A tryptophan, the middle one of three in a row, lay on a short helix of the target, a transcriptional regulator from Komagataeibacter. A 92-residue minibinder was modelled against this patch. All structures and binding effects here were predicted by computation, and none was measured.

Target: MKTHVLQKAVNFFGSQSGLAKAVGKKQGHVWWWLNKSTRVPVEIALRIEKATRGEISREELRPDLFDGVTVVRPTGQFVQGESGQ

Starting binder: PYEELDSAMKRAADVIDNPKGYKEILDEFEKILEEYEDEELLKYGRRKIRIVRRIAREKLKENPDKKKIRRLKRRLDRVMDKYLDAVDALNN

A model of the two together, with the target as the first chain:
Amino acid sequence: MKTHVLQKAVNFFGSQSGLAKAVGKKQGHVWWWLNKSTRVPVEIALRIEKATRGEISREELRPDLFDGVTVVRPTGQFVQGESGQ
Amino acid sequence: PYEELDSAMKRAADVIDNPKGYKEILDEFEKILEEYEDEELLKYGRRKIRIVRRIAREKLKENPDKKKIRRLKRRLDRVMDKYLDAVDALNN
């Protein structure tokens, strides 16, 4: 939940607007999360993980929810190179 | 068209980290919100202002309660989501 993790996501998508588009929000939300927020919403963390194919994980974004070693991840991982929307 | 609102919101948000002078900053933000005459924007903008004011008052105490500030910040996150959705609706 640290701001540098979310900045990593911004860098992955190229801009705050790029991240916003990837998660179905607008730049104002991303600005708030980066600059003033205590956390991103859990659903946004899940969307970021999916959109980055796991490069930025829900555990990194929401350690308060997933940093307990009891989290069971669904089966399957995204495979690089697959044709997929 | 919304540059003034965005700038005022950011100044109001900065109160969280720099609470001195918060009353004037938050009053200015509320006046700008009122110019838009939008019910959703005013509703969540005023809720944002109330929460930020409580954070500022707590931080200016001699012995601030860090647990209270953390709870207020979590509540503020939820209100800000609604506030920003209201801003986005005005842009459409």

That tryptophan, W32, met the binder's I16 from helix 1 and L76, D77, M80 and L84 from helix 4. Helix 1 also packed against the target's W31 and formed salt bridges to its K36. Each round began from the template, the best design so far.

## Round 1: A13Q

A13Q, in helix 1, was predicted to diminish binding and was dropped. The alanine had fitted against the target's W31 and K36, perhaps leaving too little room for glutamine, but the variant could not be placed reliably.

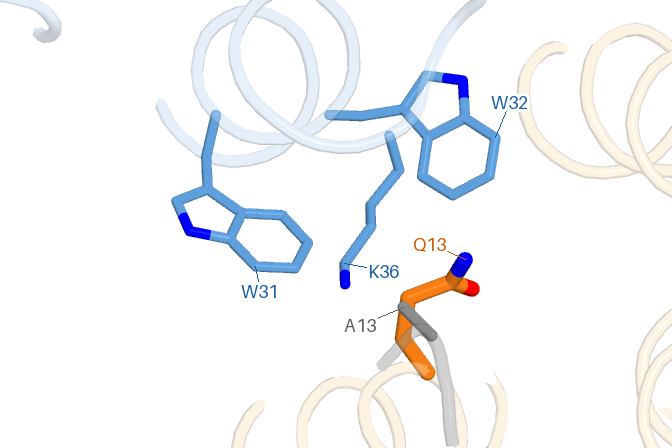
A13Q, with the old side chain gray, the new one orange and target residues W31, W32 and K36 blue. Only one of the repeated predictions is pictured each time, with dashes for its possible hydrogen bonds; some don't hold up in repeat predictions, and the text doesn't count them.

## Round 2: M80I, D81Q, L84M

Together, M80I, D81Q and L84M in helix 4 were predicted to diminish binding sharply. M80 had rested on the target's W32 and L84 on G28, H29 and W32, while D81 grazed K25 and H29. Without a trustworthy complex, no single change could be blamed. The template stood.

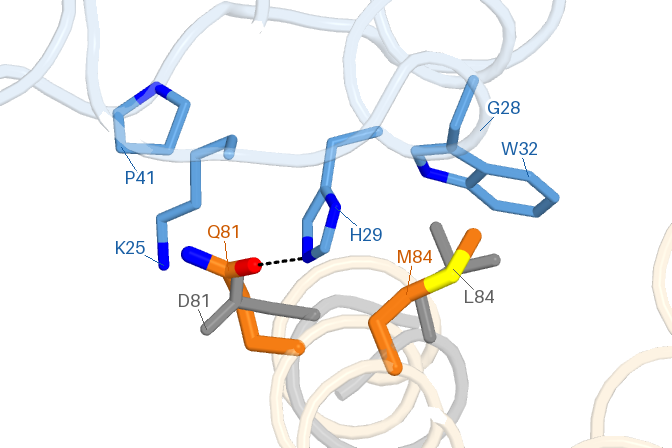
L84M and D81Q beside target K25, G28, H29, W32 and P41.

## Round 3: D77A

Predicted binding diminished greatly with D77A in helix 4, which was discarded. The aspartate had hydrogen-bonded to the target's W32 and S37. Alanine's methyl group offers no such bonds, which may explain why no dependable binding mode emerged.

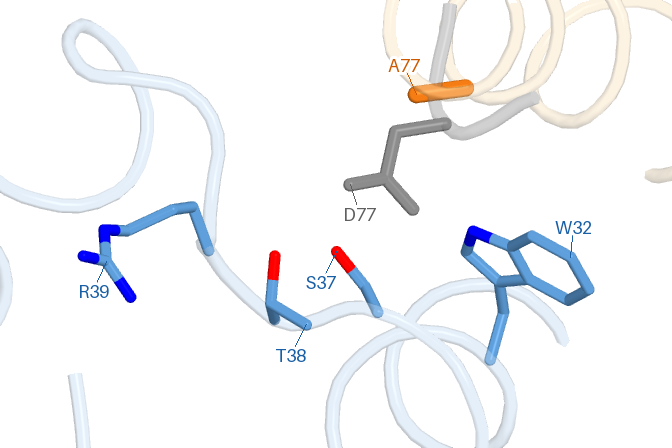
D77A with target W32, S37, T38 and R39.

## Round 4: L76A

Next door, L76A was also predicted to diminish binding and was set aside. Leucine had leaned on the target's W32, so shortening it probably removed hydrophobic cover from the ring, although the variant's placement was uncertain.

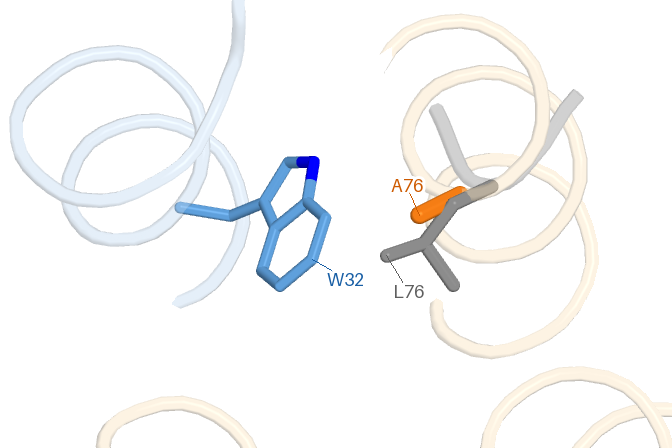
L76A beside target W32.

## Round 5: D81E

D81E, in helix 4, was predicted to boost binding and entered the template. Where aspartate had only brushed the target's K25 and H29, glutamate hydrogen-bonded to H29 and W33 and lay against P41. The extra methylene apparently brought the same charge within reach of useful partners.

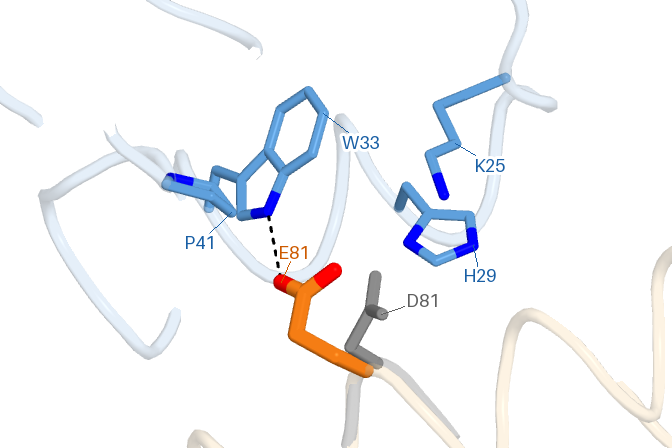
D81E among target K25, H29, W33 and P41.

## Round 6: A13W, L76Y, L84N

Combining A13W in helix 1 with L76Y and L84N in helix 4 was predicted to diminish binding severely. A13 had touched the target's W31 and K36, and both leucines its W32. Crowding by the aromatics or a polar group at 84 could have been responsible, but no reliable complex showed which. None was kept.

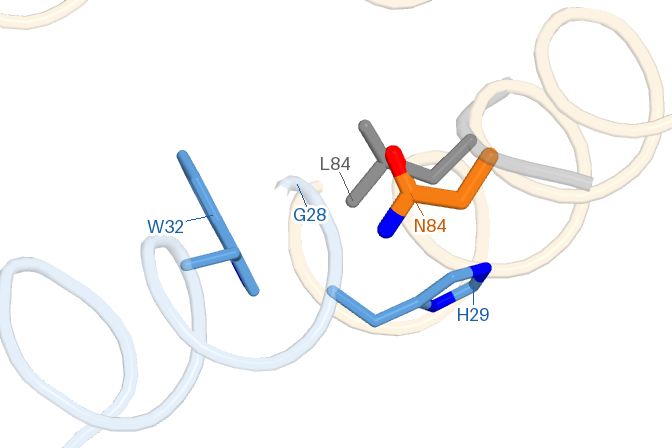
L84N, with the variant overlaid on the earlier pose, near target G28, H29 and W32.

## Round 7: D77T

With D77T, binding was predicted to diminish, so the aspartate stayed. It had been hydrogen-bonded to the target's W32, whereas the variant found no convincing position. Threonine's hydroxyl seemed a poor substitute for the charge or shape of a carboxylate.

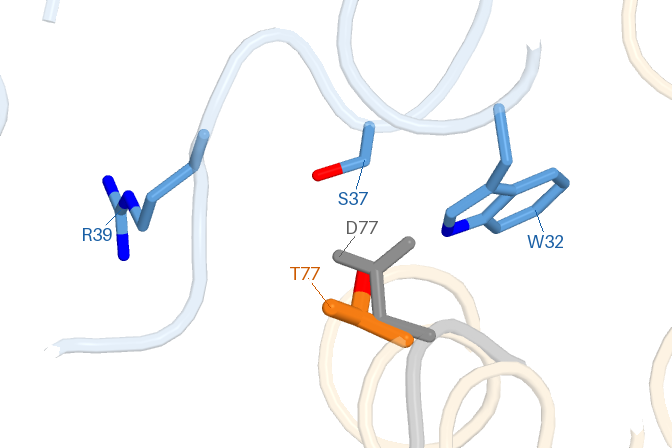
D77T with target W32, S37 and R39.

## Round 8: N92L

N92L, at the binder's C-terminus, was predicted to boost binding and was carried forward. Asparagine had scarcely reached the target's K26, and leucine made no lasting contact, so the interface did not explain the gain.

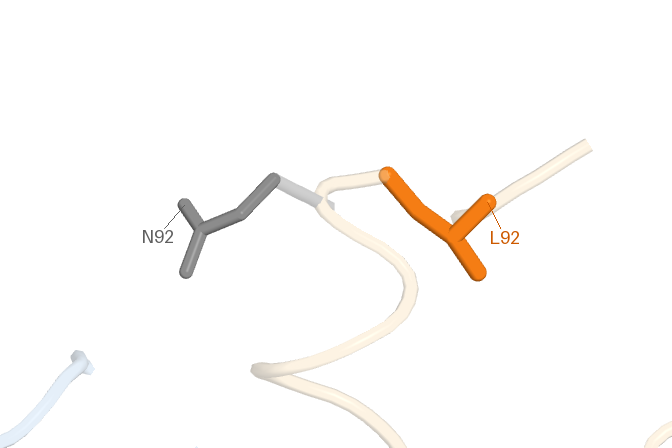
N92L, with the old binder overlaid on the new pose and no target residue near enough to draw.

## Round 9: R74L

A predicted boost to binding brought R74L, in helix 4, into the template. Arginine had held no stable contact, but leucine settled against T38 and R39 of a target loop. Nonpolar packing probably helped, as might removing a positive charge near R39. The gain came even though the binder's D77 lost its hydrogen bond to W32.

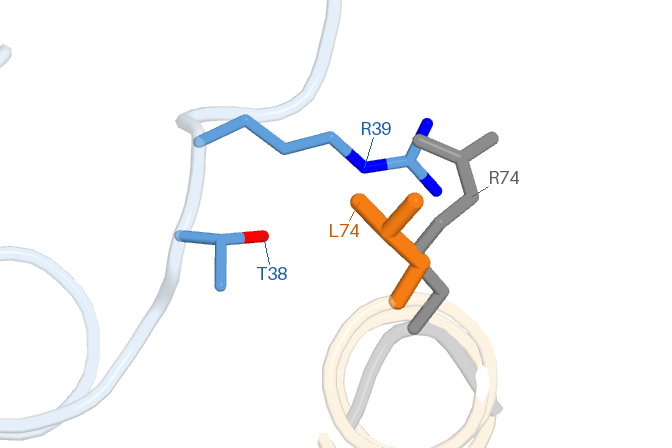
R74L beside target T38 and R39.

## Round 10: R70M

One helical turn earlier, R70M was predicted to diminish binding greatly and was rejected. Arginine had skimmed the target's T38, and methionine found no steady partner, which hardly accounted for so large a loss. The binder's D77 even regained its hydrogen bond to W32, making that bond alone a poor guide.

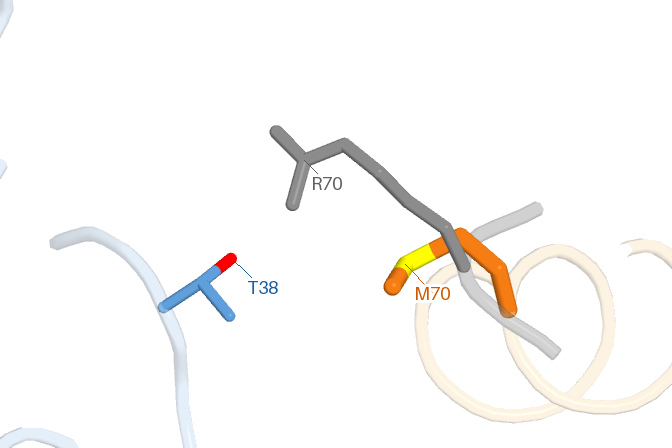
R70M near target T38.

## Round 11: D17E

D17E, in helix 1, was predicted to diminish binding and was not kept. Aspartate had formed a salt bridge with the target's K36, which glutamate only glanced. The charge was unchanged, so the longer side chain presumably put it in a less useful place.

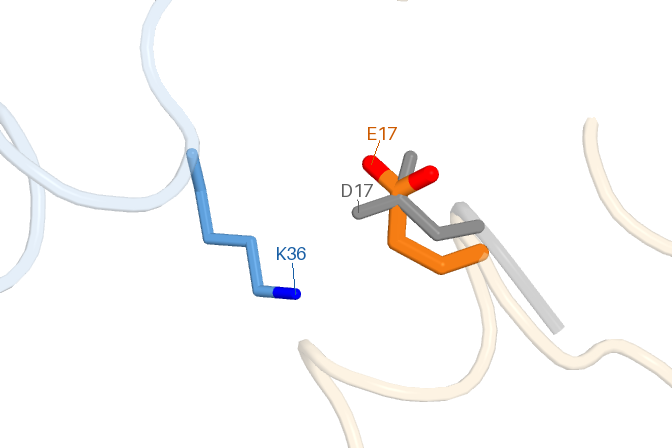
D17E beside target K36.

## Round 12: I32V

I32V, in the binder's helix 2, left predicted binding about the same, and the template stood. Neither side chain touched the target consistently.

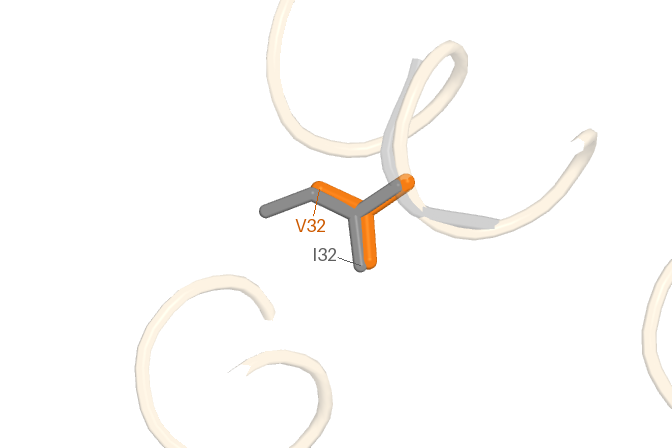
I32V, with no target residue close enough to show.

## Round 13: M80Y

M80Y, in helix 4, was predicted to diminish binding steeply and was dropped. Flexible methionine had lain against the target's W32, where a rigid phenol ring may not have fitted. The variant could not be positioned with confidence.

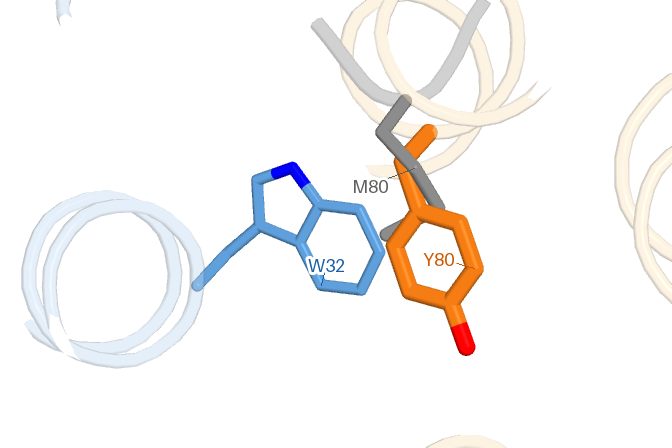
M80Y beside target W32.

## Round 14: P1S, M9Q, I51V

P1S at the N-terminus, M9Q in helix 1 and I51V in helix 3 were jointly predicted to boost binding, and all joined the template. Positions 1 and 51 had no stable target contact before or after, and glutamine merely brushed the target's W31, where methionine had packed. The contacts thus offered no explanation, and no one change could take the credit.

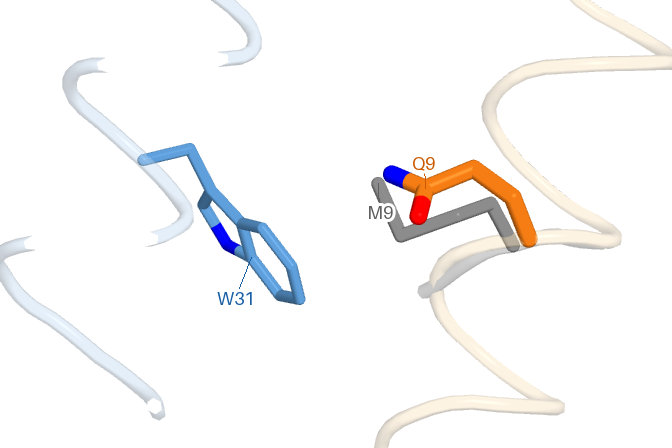
M9Q beside target W31.

## Round 15: L74Y, M80F, E81V

Predicted binding diminished heavily with L74Y, M80F and E81V in helix 4, and none was retained. L74 had engaged the target's T38 and R39, M80 its W32, and E81 its W33 and P41. Valine could not replace the hydrogen bond to W33, and the rings may have crowded their neighbours, but the complex was too uncertain to tell.

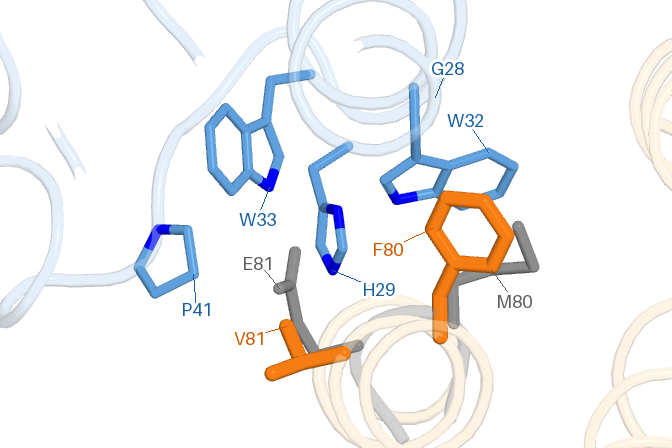
E81V and M80F with target G28, H29, W32, W33 and P41.

## Round 16: R46K, V52L, L90A

R46K and V52L in helix 3, with L90A in helix 4, made little difference to predicted binding and were not adopted. None of these positions engaged the target steadily in either design.

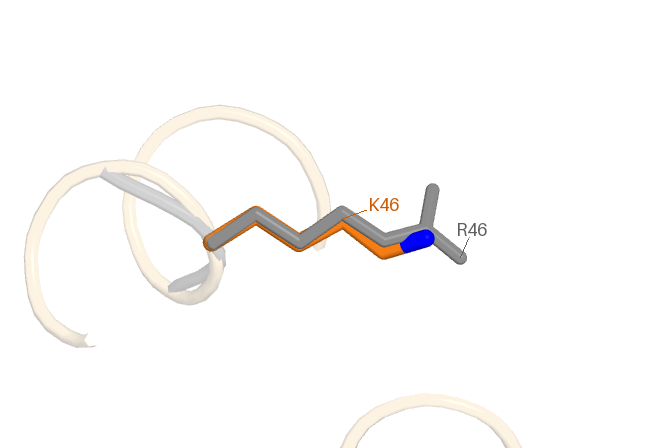
R46K, with no target residue within drawing range.

## Round 17: M80I

On its own, M80I was predicted to diminish binding sharply, so methionine stayed. Isoleucine still touched the target's W32, and the binder's A13 now did too, but L74 lost its packing with target R39, E81 with P41 and L84 with W32. The branch close to the backbone may have changed how helix 4 was seated.

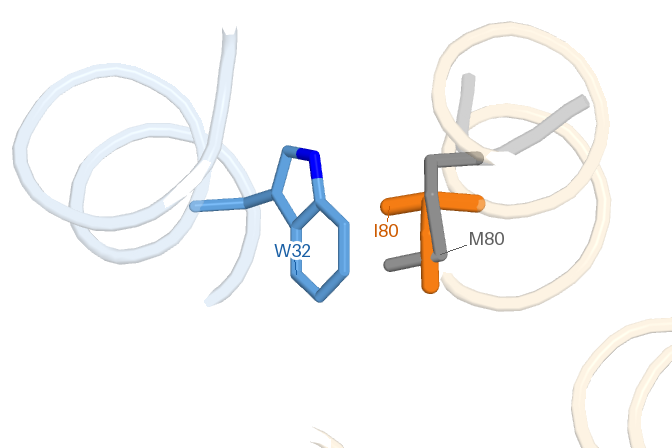
M80I beside target W32.

## What the target wanted

The best design came from round 14 and carried P1S, M9Q, I51V, R74L, D81E and N92L. Together these were predicted to boost binding greatly over the start, with a confidently modelled interface.

Final binder: SYEELDSAQKRAADVIDNPKGYKEILDEFEKILEEYEDEELLKYGRRKIRVVRRIAREKLKENPDKKKIRRLKLRLDRVMEKYLDAVDALNL

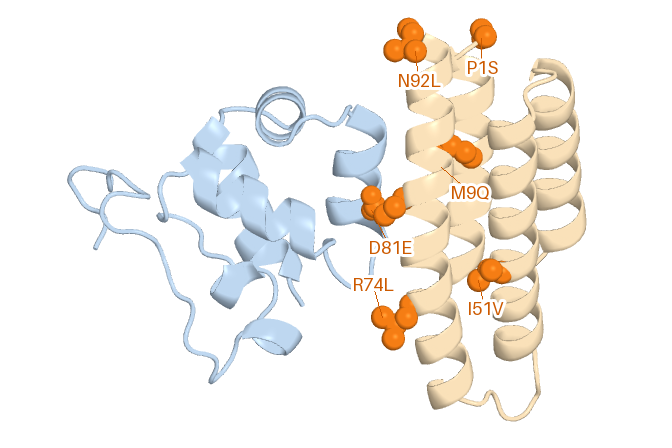
The final complex, with the target pale blue, the binder pale orange and side chains that differ from the start as orange spheres.

The predictions favored an aliphatic cradle for the target's W32, built from the binder's I16, L76, M80 and L84. Position 80 wanted methionine, since both isoleucine and tyrosine fared far worse, and position 76 preferred leucine to alanine. Nearby, the models favored leucine at 74 against target T38 and R39, aspartate at 77, which ended up hydrogen-bonded to the T38 backbone, and glutamate at 81 to reach W33 and P41.

On helix 1, K10 and a small A13 met the target's W31, while D14 and D17 paired with its K36. At the far end of helix 4, D85 and D88 engaged target K25, K26 and H29. Of these binder residues, K10, D14, I16, D85 and D88 were never varied, and L84 never alone, so their importance rested mainly on modelled contacts.

The predictions argued against enlarging A13 to glutamine, removing the carboxylate at 77, or exchanging R70 for methionine, despite its faint contact. They also favored matching each acid's length to its site, longer at 81 and shorter at 17.